The starting design was a nanobody set against the helices of an HPt domain-containing protein from Alphaproteobacteria. Every structure and binding outcome described here came from computation rather than measurement.

Target: MSTGPGSGGGAVDFDHLETYCAGDMQVVTDVLVVFREQAQAWAERLADPGEGGPSEGWRDLAHTIKGAARGIGALALGEAADRAEHGAPSDLAAVRAELDAAVAEVEGYLTRIGGG

Starting nanobody: QVQLVESGGGSVQAGGSLRLSCAASGKTFSIMVMGWFRQAPGKEREGVAALLTVLGLTYYADSVKGRFTVSLDNAKNTVYLQMNSLKPEDTALYYCAARSGISRYRLNPEKYDYWGQGTQVTVSA

Residues are numbered sequentially, without an antibody scheme. In CDR2, Val54 and Leu55 lay on a largely hydrophobic target surface, with Leu57 beside them against target Gln38 and Trp42. Phe29 and Met32 of CDR1 met target Ala22 and Val27, respectively, and Ile102 of CDR3 rested on target Asp30 and Val31. Each trial mutated the incumbent, the best design so far, and was compared with it.

Trial 1 combined Leu57Phe + Tyr59Phe + Ser100Trp + Ile102Ala. Leu57 and Ile102 held the contacts just described, while Tyr59 grazed target Gln38 and Ser100 grazed target Val27. Predicted affinity fell, and the start remained the incumbent. No reliable pose emerged, and no single mutation could be blamed.

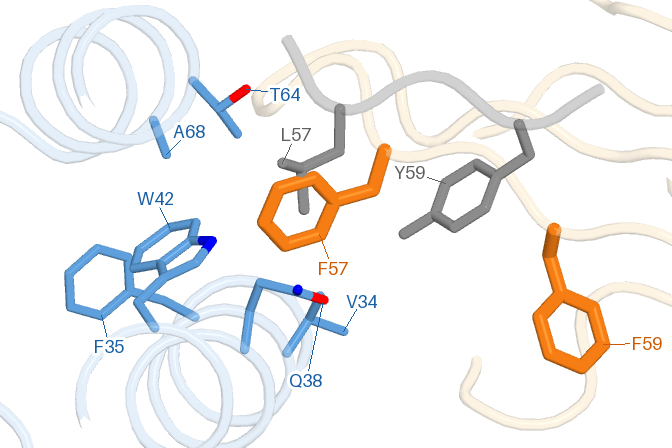
Leu57Phe and Tyr59Phe near target Gln38 and Trp42, with old side chains gray, new ones orange and target residues blue. Dashes in these pictures mark polar contacts in a single prediction; the description keeps to bonds found in a majority of the models.

Trial 2 made Ser100Arg alone, replacing the serine that brushed target Val27. Predicted affinity was essentially unchanged, and the mutation was not kept. Arg100 found no lasting partner, and a new salt bridge from binder Arg104 to target Glu37 brought no evident benefit.

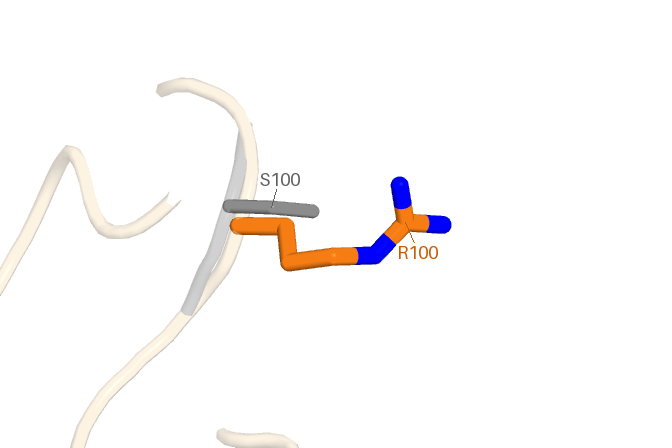
Ser100Arg, with no target residue near enough to draw.

Trial 3 tested Phe29Ser + Ser100Arg + Gly101Ser + Asn108Ser. Phe29 had leaned on target Ala22 and Ser100 had skimmed target Val27, while the other two had no regular partners. The predicted effect was positive, and this became the incumbent. None of the new residues held a steady contact. The bridge from binder Arg104 to target Glu37 appeared again, but it had not helped in trial 2, so the contacts left the gain unexplained.

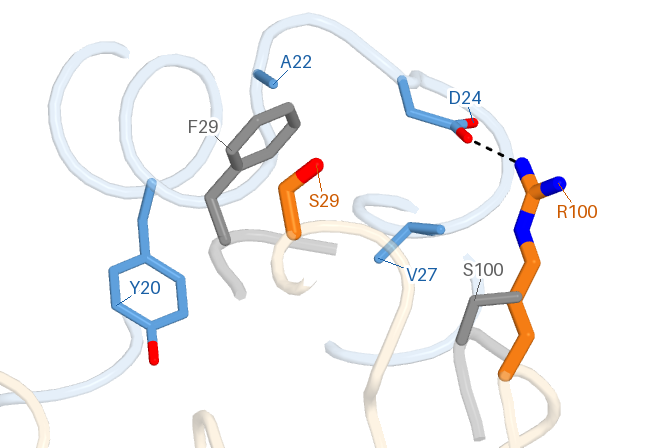
Phe29Ser and Ser100Arg with target Tyr20, Ala22, Asp24 and Val27.

In trial 4, Ile102Arg replaced a side chain then lying against target Asp30, Val31 and Val34. Predicted affinity fell, and the mutation was dropped. Arg102 touched target Val33 and Val34 and formed a salt bridge with Asp30, but left Val31. Binder Leu55 lost its backbone hydrogen bond to target Ala68, and binder Arg104 lost its bridge. An exposed ion pair probably could not repay these losses.

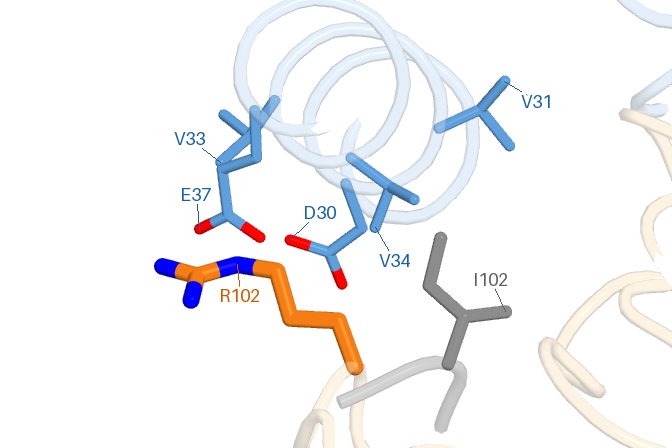
Ile102Arg with target Asp30, Val31, Val33 and Val34.

Trial 5 put Ile102Leu at the same site, over target Asp30, Val31 and Val34. The predicted effect was neutral, so isoleucine stayed. Leucine kept the Asp30 and Val31 contacts, suggesting that either hydrophobic isomer could serve.

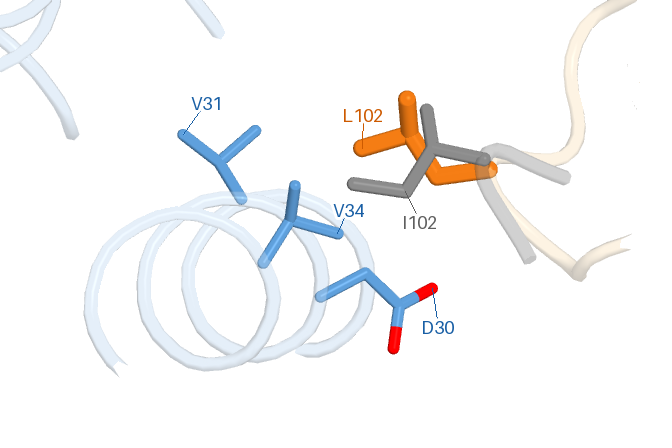
Ile102Leu with target Asp30, Val31 and Val34.

Trial 6 was Leu55Tyr. Leu55 sat among target Val31, Val34, Phe35 and Ala68, and its backbone hydrogen-bonded to that of Ala68. Predicted affinity fell sharply, and the incumbent stood. The variant could not be placed with confidence. A long, rigid ring with a polar tip probably fitted poorly in this hydrophobic hollow.

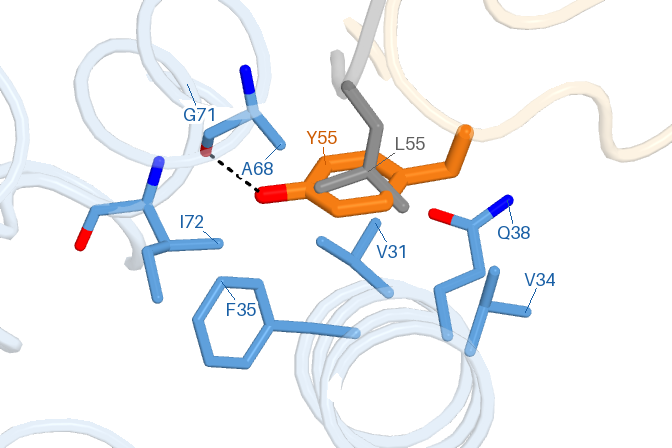
Leu55Tyr among target Val31, Val34, Phe35 and Ala68.

Trial 7 introduced Thr53Ile, where threonine only just reached target Tyr20. Predicted affinity rose, and the mutation was carried forward. Ile53 touched Tyr20 just as lightly, but neighboring binder Leu52 now settled against target Val34. The benefit may have been indirect, through a better seating of CDR2.

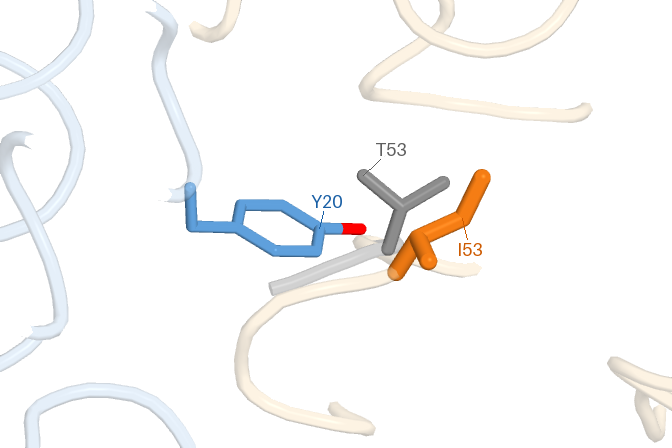
Thr53Ile beside target Tyr20.

Trial 8 applied Ile102Arg to this new incumbent, in which Ile102 contacted target Asp30 and Val31. The predicted effect was strongly negative, and the variant was set aside. Arg102 again bridged to Asp30 and traded Val31 for Val33 and Val34. Binder Met32 gained contact with target Asp30 and Val31, and binder Asn74 hydrogen-bonded to target Tyr20, but binder Leu52 came off Val34. Both arginine trials suggested that hydrophobic cover of Val31 from this position mattered more than charge pairing.

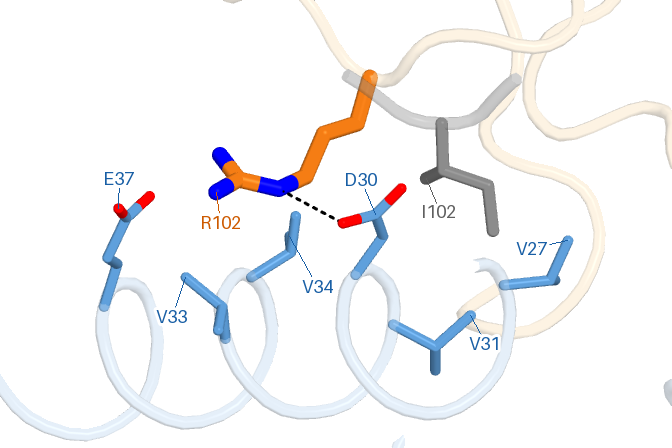
Ile102Arg with target Val27, Asp30, Val31, Val33 and Val34.

Trial 9 paired Arg104Gly + Arg106Lys. Arg104 formed the salt bridge with target Glu37, and Arg106 lightly touched target Val34. Predicted affinity rose, giving a new incumbent. Gly104 had no steady contact, Lys106 still grazed Val34, and a bridge that binder Arg100 had by then formed with target Asp24 disappeared. The contacts did not account for the improvement, but both bridges appeared dispensable.

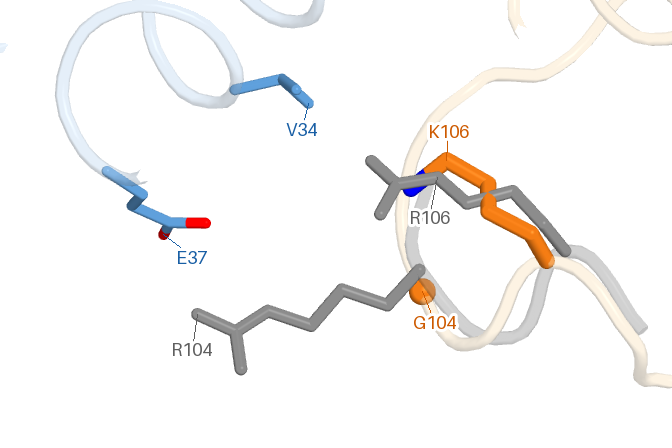
Arg104Gly and Arg106Lys near target Val34 and Glu37.

Trial 10 tried Leu55Val + Ser103Lys, changing the leucine in the hollow by target Phe35 and a serine that skimmed target Asp30. The predicted effect was large and negative, and neither was kept. No dependable pose was found. The shorter valine may have underfilled the hollow, although the lysine could also have contributed.

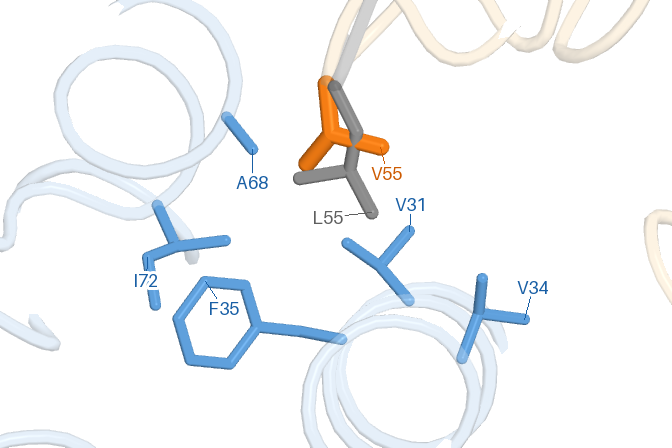
Leu55Val with target Val31, Val34, Phe35 and Ala68.

Trial 11 brought together Leu55Arg + Leu57Phe + Ile102Leu + Ser103Glu. The old leucines contacted the target's hollow and its Gln38 and Trp42, while Ile102 and, marginally, Ser103 met target Asp30. Predicted affinity fell steeply, leaving the incumbent in place. The pose was again uncertain. Burying arginine's charge among hydrophobic residues was a plausible cause, though not an isolated one.

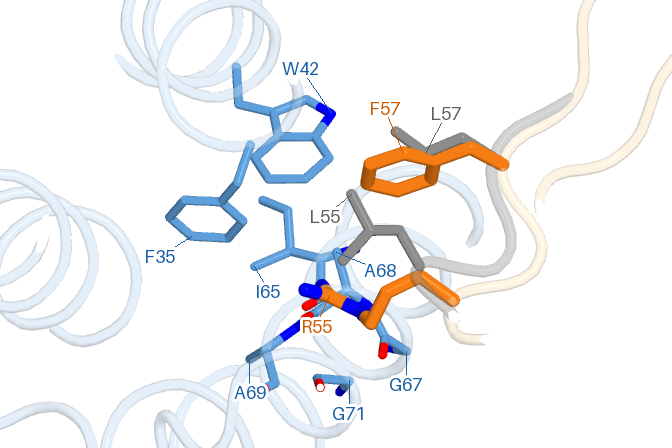
Leu55Arg and Leu57Phe near target Phe35, Trp42 and Ala68, with the variant laid onto the earlier design's pose.

In trial 12, Val54Leu lengthened a side chain nestled against target Tyr20, Val31 and Gly71. Predicted affinity fell, so valine stayed. Leu54 had the same partners, and the contacts offered no explanation. The space may simply have suited a compact side chain.

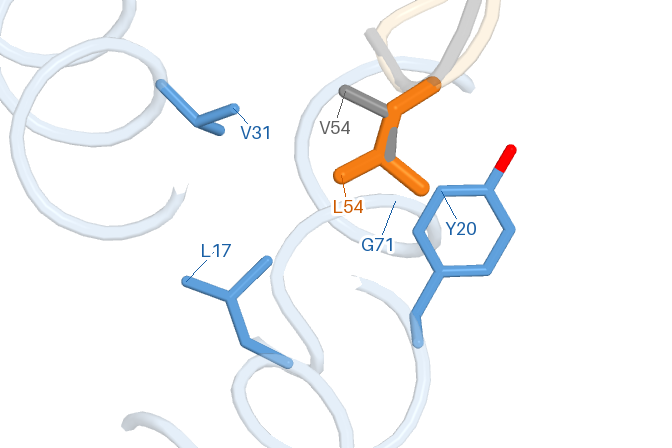
Val54Leu with target Leu17, Tyr20, Val31 and Gly71.

Trial 13 made Leu57Pro at the contact with target Gln38 and Trp42. The predicted effect was strongly negative, and proline was rejected. The binder shifted, bringing Pro57 onto target Asp30, Val31 and Val34. Binder Tyr59 hydrogen-bonded to target Asp30, and binder Ile102 reached target Cys21 and Val27. Meanwhile binder Met32, Leu52 and Val54 lost target Val27, Val34 and Val31, respectively. Proline's short ring and constrained backbone probably could not support the original fit.

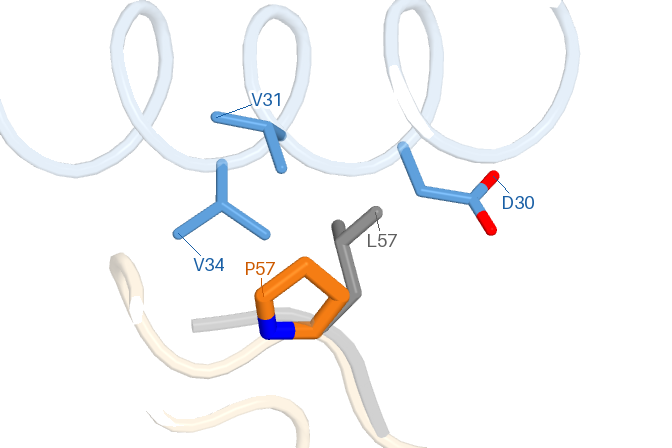
Leu57Pro with target Asp30, Val31 and Val34, the old binder laid onto the new pose.

Trial 14 swapped isomers with Leu57Ile + Ile102Leu, the former position touching target Gln38 and Trp42 and the latter target Asp30 and Val31. Predicted affinity fell a long way, and the incumbent held. Both positions kept their partners, but binder Leu52 lost target Val34. Since Ile102Leu had been neutral in an earlier background, suspicion fell on Ile57, whose branching near the backbone may have disturbed CDR2.

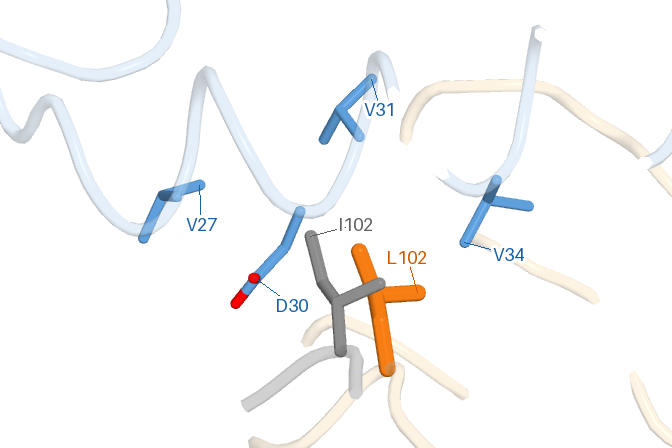
Ile102Leu with target Val27, Asp30, Val31 and Val34.

Trial 15 combined Leu52Tyr + Val54Ala + Leu55Gly + Ser103Asp. The old CDR2 residues covered the target surface around Tyr20, Val31, Val34 and Phe35, and Ser103 brushed target Asp30. Predicted affinity fell heavily, and the variant was discarded. It had no trustworthy pose. Trimming positions 54 and 55 probably removed much of the hydrophobic contact, though the other mutations may have shared the blame.

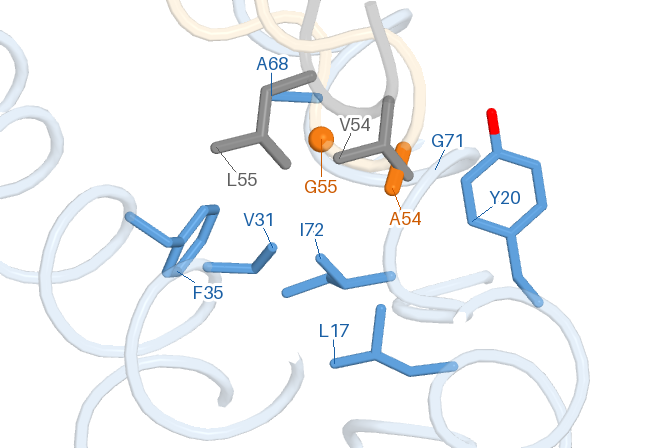
Val54Ala and Leu55Gly with target Tyr20, Val31, Phe35 and Ala68.

The best design was therefore the one from trial 9, carrying Phe29Ser + Thr53Ile + Ser100Arg + Gly101Ser + Arg104Gly + Arg106Lys + Asn108Ser. Its predicted affinity was far above that of the start, and its interface was modelled with confidence.

Final nanobody: QVQLVESGGGSVQAGGSLRLSCAASGKTSSIMVMGWFRQAPGKEREGVAALLIVLGLTYYADSVKGRFTVSLDNAKNTVYLQMNSLKPEDTALYYCAARRSISGYKLSPEKYDYWGQGTQVTVSA

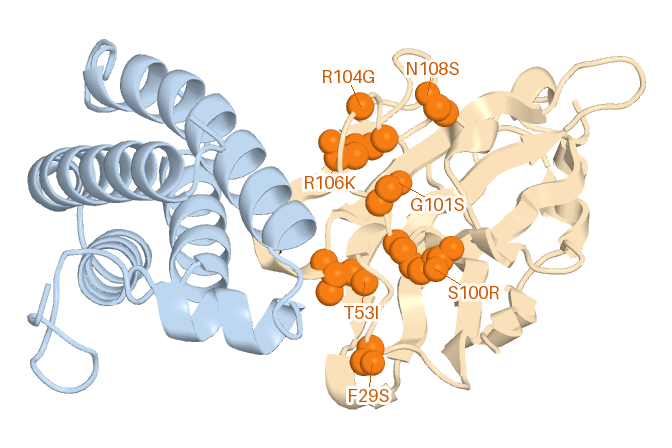
The final complex, target pale blue and binder pale orange, with side chains that differ from the start as orange spheres.

For this target, the predictions favored an aliphatic CDR2 shaped to its helices. Binder position 55 did best as leucine, set against target Val31, Val34, Phe35 and Ala68 with a backbone hydrogen bond to Ala68. Position 54 preferred a compact valine by target Tyr20, and position 57 a leucine against target Gln38 and Trp42. Isoleucine at 53 was favored, perhaps because it helped binder Leu52 meet target Val34. Binder Met32 covered target Tyr20 and Val27, while position 102 accepted isoleucine or leucine over target Val31. The predictions argued against enlarging 54, replacing the leucines at 55 or 57, and giving up hydrophobic contact at 102 for a salt bridge to target Asp30.